The target is an SCP2 domain-containing protein from Alphaproteobacteria.

Target sequence: MSAIIDDYVTTLTPKARGRIKGLAKLVITDHGSVMLSEKGAQAGDDAADVVLRASDEVFRNILSGEQNPIMAYMSGKLKVEGNVQRALKVSAILTDEA

Starting minibinder: MSFRERLERLIRIAIENGPGSEEARREAREIIESADDEEASEILRMFFSLAKEMRVSKKKRHEFIQWLAERMIRAEEEEEQ

Backbone model:
């Protein structure tokens, strides 16, 4: 498991815990995947109800608040598979302080 | 009323009354609840494109789209209950 994915797991666990229903997957282009659930975050590449795909830079900018995730989605920097409303919920969780 | 026409109406309501008004909230709820899977995936992009065609300023378009996305999140949370 790469150090980059380990860092996402550490960062995202407090943001996701108790706030995500079902299973979401973040695919960080060229690095790997992180599964998000009500229990937190974990490295993995399993099937999920919703998938968010972006580069490491885009996800980092979303997490820092420098990139609005809604605008990233509309511009194509953030790609979504599955229910868009659930993806919007996940993206809002990413921007929240935990 | 067509999906596109409902979005145009929502934009007019947001311009006249503000996105936080009860009229805007009610119209957004109707759009979100009536959208099929394909329409739901296009709500935000079509809304933004239509607002641009209607000459809504860039600043207002960003305000409205953020508000609409929040309405979509709230509607999903209500369905989970």
């Amino acid at each position: 498991m790469s150090a980059i994915i380990d860092d996402y797991v550490t960062t995202l666990t407090p943001k996701a815990r108790g706030r995500i229903k079902g299973l979401a997957k973040l695919v960080i282009t060229d690095h790997g995947s992180v599964m998000l659930s009500e229990k937190g975050a974990q490295a993995g590449d399993d099937a999920a109800d919703v998938v968010l795909r972006a580069s490491d830079e885009v996800f980092r900018n979303i997490l820092s608040g420098e990139q609005n995730p809604i605008m990233a989605y509309m511009s194509g920097k953030l790609k979504v598979e599955g229910n868009v409303q659930r993806a919007l919920k996940v993206s809002a969780i990413l921007t929240d302080e935990a | 009323m067509s999906f596109r026409e409902r979005l145009e109406r929502l934009i007019r309501i947001a311009i006249e009354n503000g996105p936080g008004s009860e009229e805007a909230r009610r119209e957004a709820r109707e759009i979100i609840e009536s959208a099929d899977d394909e329409e739901a995936s296009e709500i935000l992009r079509m809304f933004f494109s239509l607002a641009k065609e209607m000459r809504v300023s860039k600043k207002k378009r960003h305000e409205f789209i953020q508000w609409l996305a929040e309405r979509m999140i709230r509607a999903e949370e209500e369905e989970e209950q």

All structures and binding effects described here are a computer model's best guesses, not measurements.

Introducing M72L was predicted to lower binding. Met72, in the binder's fourth helix, lay against target Gln85 and Leu88 and made a backbone hydrogen bond to Gln85. Leucine kept both neighbours but lost the bond. Since the bond involved the backbone, the shorter, branched side chain probably acted indirectly, by changing how the helix sat. The starting design remained the incumbent.

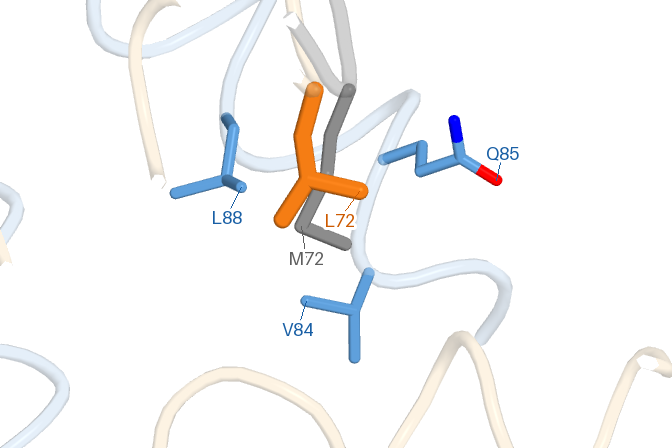
M72L beside target Val84, Gln85 and Leu88, with the old side chain in gray, the new one in orange and target residues in blue. Throughout, dashed lines are the polar contacts of just the one model drawn; the text follows the consensus of the predictions, so the two can differ.

What I65T/E76D/E80S did to predicted binding was weaken it, and the variant was dropped. All three edits shortened side chains on the fourth helix. Thr65 still met target Met74, and Ser80 still met target Lys21, but Asp76 only grazed target Gln85 and Arg86, where glutamate had rested against both. Lost reach and lost hydrophobic surface were both plausible causes.

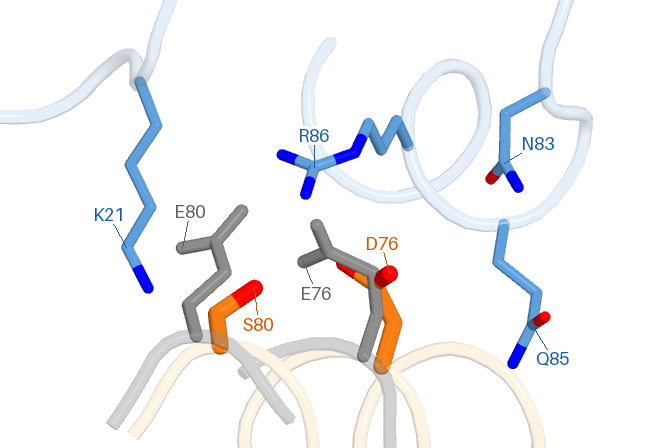
E76D and E80S with target Lys21, Asn83, Gln85 and Arg86.

The expected effect of R45L/E76D/E77R on affinity was detrimental. In the third helix, Leu45 stayed against target Tyr73 but could not reproduce arginine's hydrogen bond to that residue's backbone. Asp76 and Arg77 made no lasting contact with the target, so the salt bridge from binder Glu77 to target Lys89 disappeared, unsurprisingly with two positive charges now paired. Binder Ser41, Ile73 and Glu80 lost contacts too, suggesting a wider shift. None of the edits was kept.

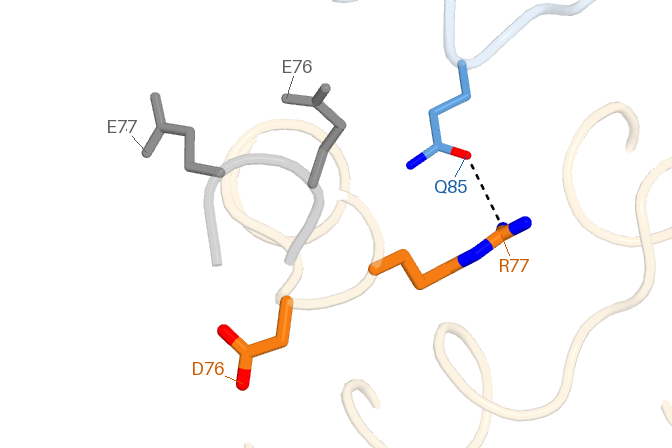
E76D and E77R near target Gln85, with the old binder laid onto the new pose.

Modelled binding for the R26E variant seemed level with the incumbent's. Position 26 lay in the binder's second helix, where neither arginine nor glutamate engaged the target consistently. Reversing a charge away from the interface apparently mattered little, and Arg26 stayed.

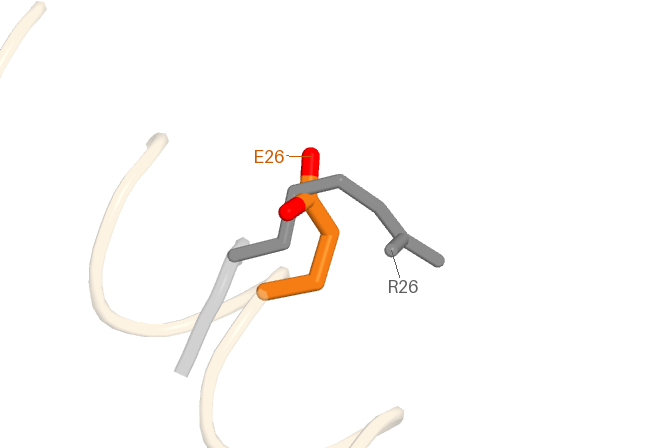
R26E, with no target residue close enough to be drawn.

Introducing F48Y was predicted to leave binding intact. Phe48, in the binder's third helix, rested on target Met74, a typical pairing of an aromatic ring with methionine. Tyrosine offered the same ring and made the same contact, while its hydroxyl found no partner on the target. The incumbent stood.

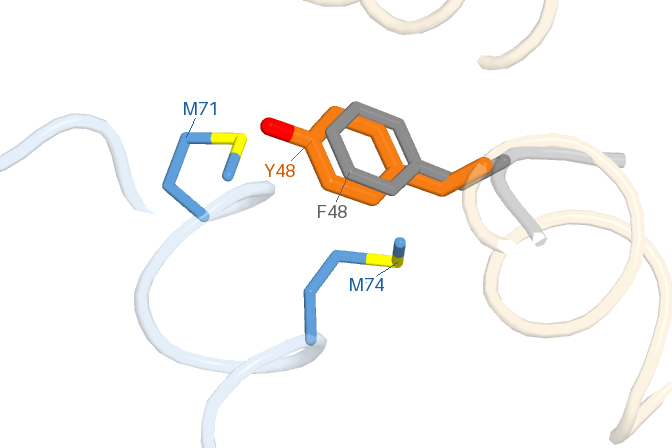
F48Y with target Met71 and Met74.

M72Y weakened predicted binding severely and was discarded. The variant could not be placed on the target with confidence, so no new contacts could be read. A rigid ring may have been too bulky for the space by target Gln85 and Leu88. With leucine also having fallen short, this site seemed to prefer methionine's slim, flexible chain.

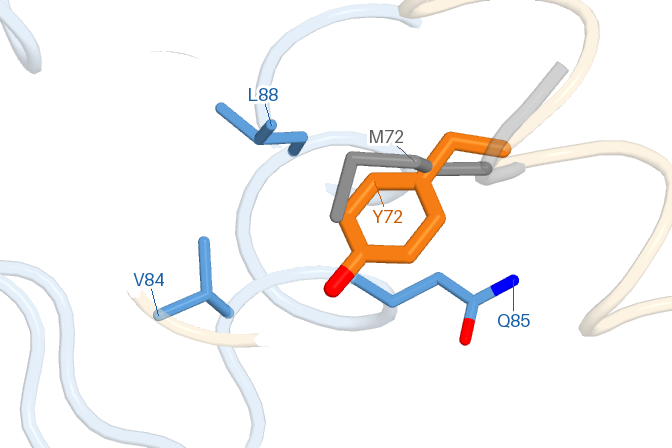
M72Y with target Val84, Gln85 and Leu88.

For F48W, no real effect on affinity was expected. The larger indole kept the contact with target Met74 and extended to target Met71, yet the added contact brought no clear gain. Binder position 48 thus accepted all three aromatic side chains about equally, and phenylalanine was retained.

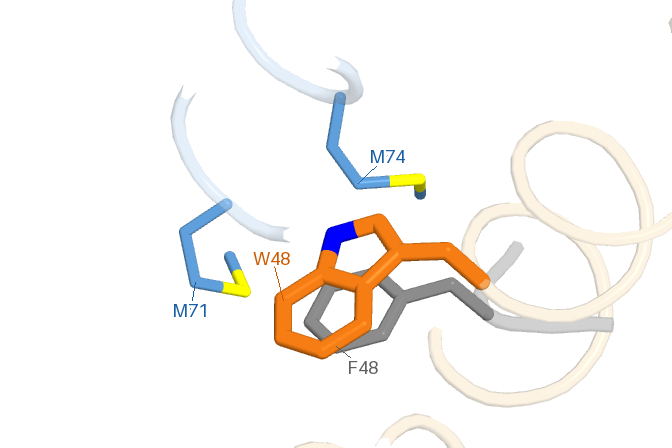
F48W with target Met71 and Met74.

Computed binding strength for the Q66E variant appeared about the same as the incumbent's. Gln66, in the binder's fourth helix, hydrogen-bonded to Asn68 in a target loop. Glutamate, similar in shape and able to accept a hydrogen bond from an amide, did likewise. The new charge gave no evident advantage and was not adopted.

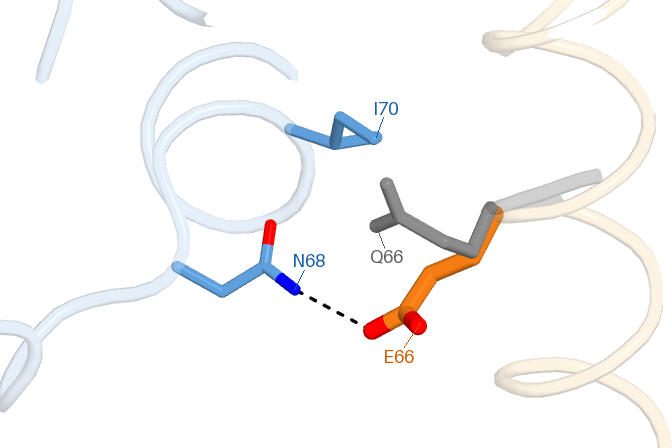
Q66E with target Asn68 and Ile70.

Introducing A69V was expected to reduce binding. Binder Ala69 sat against target Ile70. Valine kept that contact and also reached target Leu88, but the hydrogen bond between binder Gln66 and target Asn68 was lost. The extra bulk may have nudged the fourth helix out of a close fit, and valine is also less comfortable in a helix. Alanine stayed.

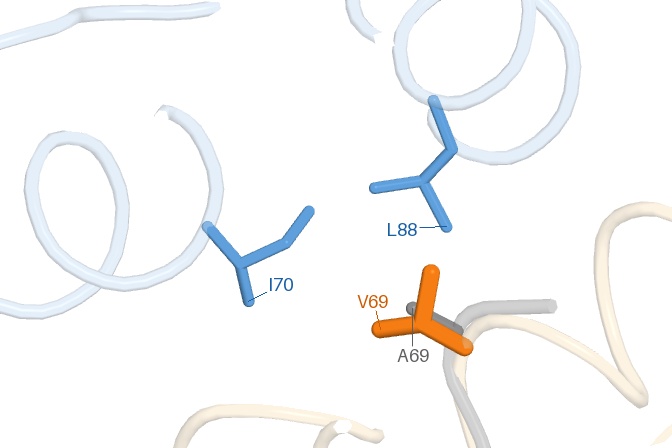
A69V with target Ile70 and Leu88.

What I65Y did to modelled binding was weaken it sharply. Binder Ile65 had provided a compact hydrophobic contact with target Met74, whereas the tyrosine variant yielded no trustworthy bound arrangement and was set aside. Crowding was a reasonable guess: unlike binder position 48, which touched the same methionine, this position may have had no room for a ring.

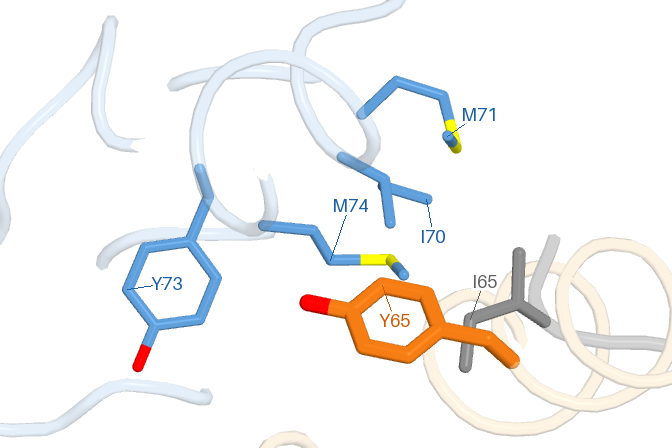
I65Y with target Ile70, Met71, Tyr73 and Met74.

The predicted effect of Q66I on affinity was beneficial, and this variant became the incumbent. Isoleucine gave up the hydrogen bond to target Asn68 and only brushed Asn68 and Ile70. A backbone hydrogen bond between binder Ser41 and target Tyr73 also vanished. These contacts did not explain the gain. Possibly a nonpolar side chain suited the edge of the target's hydrophobic patch better than glutamine or glutamate, whose hydrogen bonds had to compete with water.

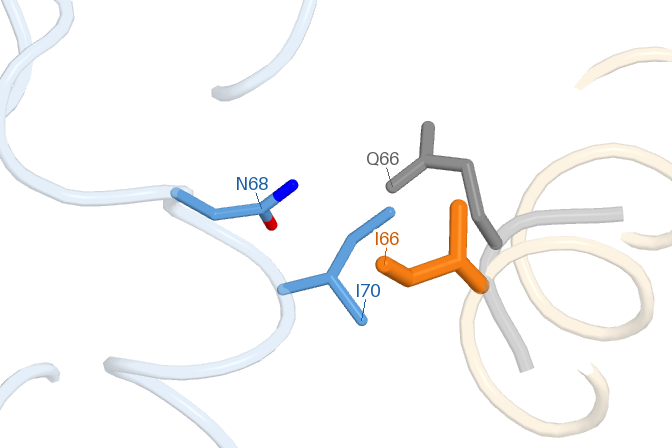
Q66I with target Asn68 and Ile70.

Binding for the R45H variant was computed to be stronger than for the incumbent, so the edit was carried forward with Q66I. Binder Arg45 had lain along target Tyr73 and hydrogen-bonded to its backbone. Histidine lost that bond but nestled against both Tyr73 and Met74 of the target, while binder Glu80 gained contact with target Lys89. A compact ring probably fitted this aromatic and sulfur-bearing surface better than a long, charged chain.

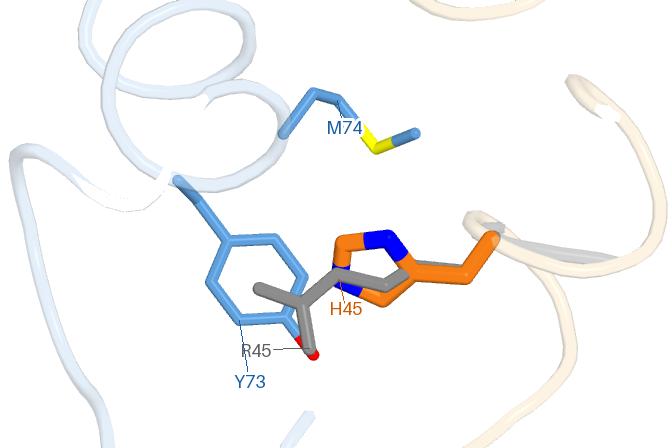
R45H with target Tyr73 and Met74.

Introducing I65L/E77W was predicted to lower binding, although the variant touched more of the target. Leu65 met target Met71 as well as Met74, Trp77 spread from target Lys89 to Ile93, and binder Glu76 picked up Lys89. The contacts therefore gave no clear reason for the decline. Removing an acid beside the lysine or reshaping position 65 could each have been responsible. Both edits were dropped.

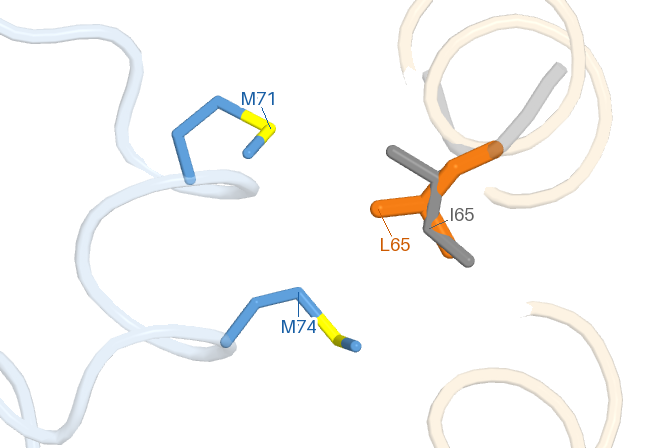
I65L with target Met71 and Met74.

L44M greatly weakened predicted binding. In the incumbent, Leu44 of the third helix was tucked among target Tyr73, Met74 and Leu88, in the middle of the hydrophobic surface. With methionine, no reliable complex emerged. Both residues are nonpolar, so leucine's branched shape was probably what mattered, the reverse of the preference at binder position 72. Leucine was kept.

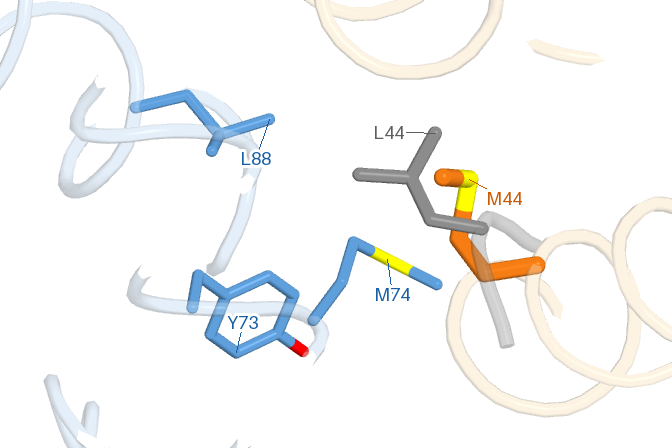
L44M with target Tyr73, Met74 and Leu88, the variant laid onto the earlier design's pose.

The expected effect of R25I/H62E/E76K on affinity was favorable, and all three edits entered the incumbent. Position 25, in the second helix, had no persistent target contact before or after, and Glu62 lay against target Met71 as histidine had. Lys76 remained alongside target Gln85 and Arg86 but gave up the salt bridge that Glu76 had by then formed with Arg86.

The neighbouring acids changed partners. Binder Glu80 left target Lys21 and Lys89, trading a salt bridge with Lys89 for one with target Arg86, and binder Glu77 regained its bridge to Lys89. This redistribution may have helped, but no single edit could be credited.

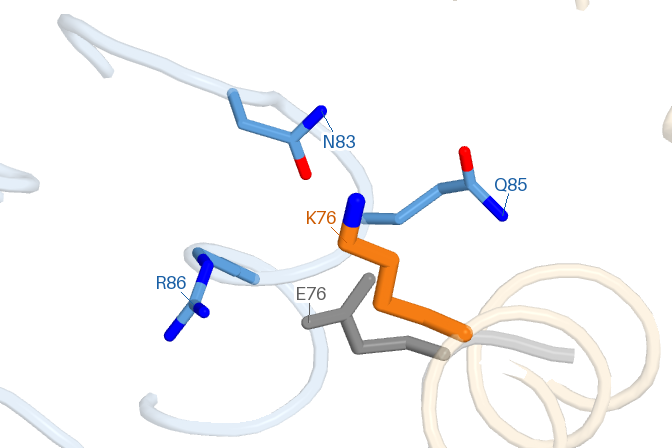
E76K with target Asn83, Gln85 and Arg86.

Modelled binding strength for the S41A/E62Q variant was far below the incumbent's, and it was rejected. Ala41, like serine, only skimmed target Tyr73 and Val84, and Gln62 kept the contact with target Met71. The visible loss was distant from both edits: the salt bridge between binder Glu80 and target Arg86. Such small changes hardly explained so large a fall, and the missing hydroxyl could not be separated from the missing charge.

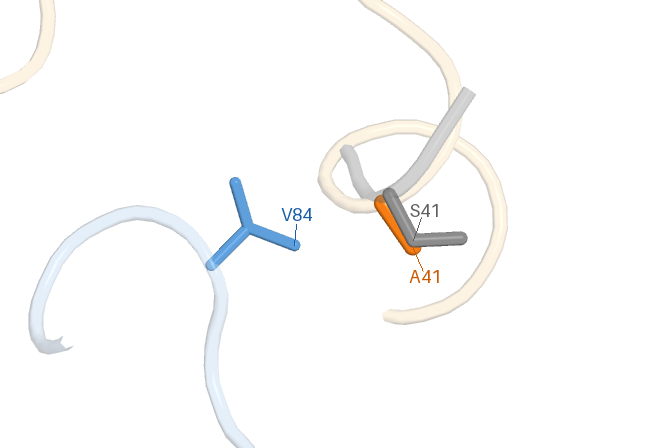
S41A with target Val84.

Introducing A40L/S41R was predicted to raise binding, and the pair was carried forward. Both edits lay in the third helix. Leu40 touched target Val84 and Gln85 only lightly, where alanine had grazed Gln85. Arg41 reached much farther than serine and hydrogen-bonded to the backbone of target Val80 and Gly82, while binder His45 gained a hydrogen bond to the backbone of target Met74. Arginine's guanidinium group suits exposed carbonyls, making it the likelier contributor, though it was never tested alone.

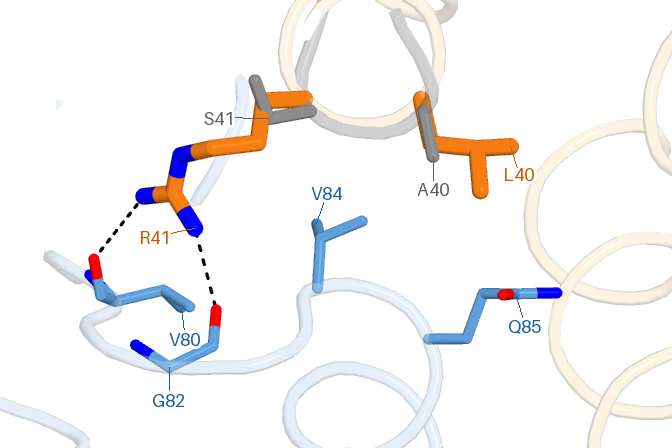
S41R and A40L with target Val80, Gly82, Val84 and Gln85.

What A69D did to computed binding was weaken it drastically, leaving no dependable docked structure. The edit placed a carboxylate where the binder's alanine had met target Ile70, and burying a charge against hydrophobic surface is costly. Together with valine's result, this suggested that the position needed to be both small and nonpolar. Ala69 stayed.

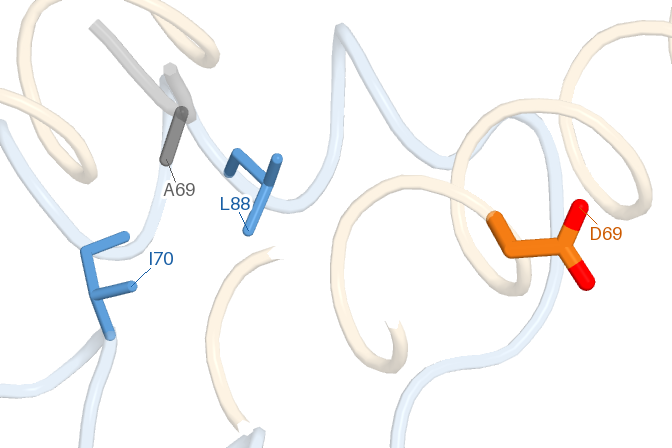
A69D with target Ile70 and Leu88, the variant laid onto the earlier design's pose.

For A75S, essentially no change in affinity was expected. Position 75 of the fourth helix was only in glancing contact with target Gln85, whether as alanine or serine, and the hydroxyl made no hydrogen bond to the target. The incumbent was unchanged.

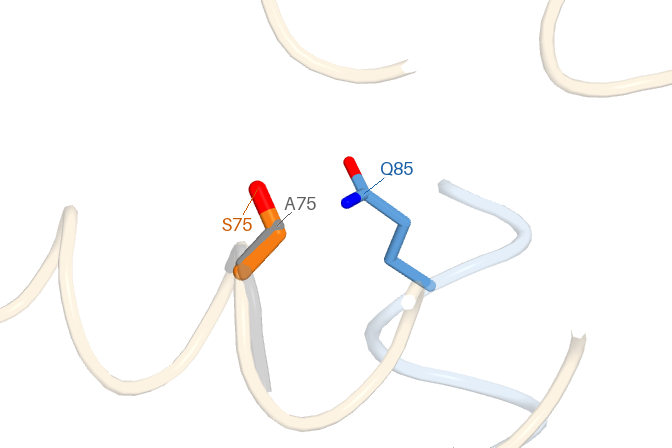
A75S with target Gln85.

The best design overall was therefore R25I/A40L/S41R/R45H/H62E/Q66I/E76K. It was predicted to bind far better than the starting minibinder, with a confidently modelled interface.

Final sequence: MSFRERLERLIRIAIENGPGSEEAIREAREIIESADDEELREILHMFFSLAKEMRVSKKKREEFIIWLAERMIRAKEEEEQ

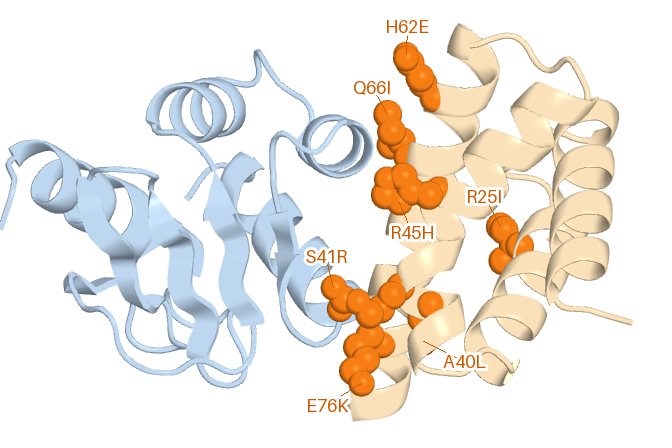
The whole final complex, with the target in pale blue, the binder in pale orange and side chains that differ from the start as orange spheres.

The predictions favored a binder that covered the target's hydrophobic surface of Ile70, Met71, Tyr73, Met74 and Leu88 with closely fitted side chains. On the binder, that meant branched leucine at 44, isoleucine at 65, small alanine at 69 and flexible methionine at 72, with Ile73 against target Leu88 and Lys89. Binder position 48 accepted any of the three aromatics tried. Histidine was preferred to arginine at 45, and isoleucine to polar residues at 66, where it lay against target Asn68, Ile70 and Met71 in the final model.

Around that core, the predictions favored polar groups with enough reach. Binder Arg41 bonded to the backbone of target Val80 and Gly82, Glu77 paired with target Lys89, and Lys76 lay along target Gln85 and Arg86. Binder Glu62 sat against target Met71, and Glu80, whose partners varied, ended with a backbone hydrogen bond to target Lys21. Support for these choices was less direct, because they were varied only in combinations.

The edits to avoid, by these predictions, were rings at binder positions 65 and 72, added bulk or charge at 69, and even conservative hydrophobic swaps at 44 and 72. Variants that shortened position 76 to aspartate or removed the acid at 77 also fared worse, though always alongside other edits. Touching more target residues was not enough in itself, and the fit of each side chain appeared to matter more.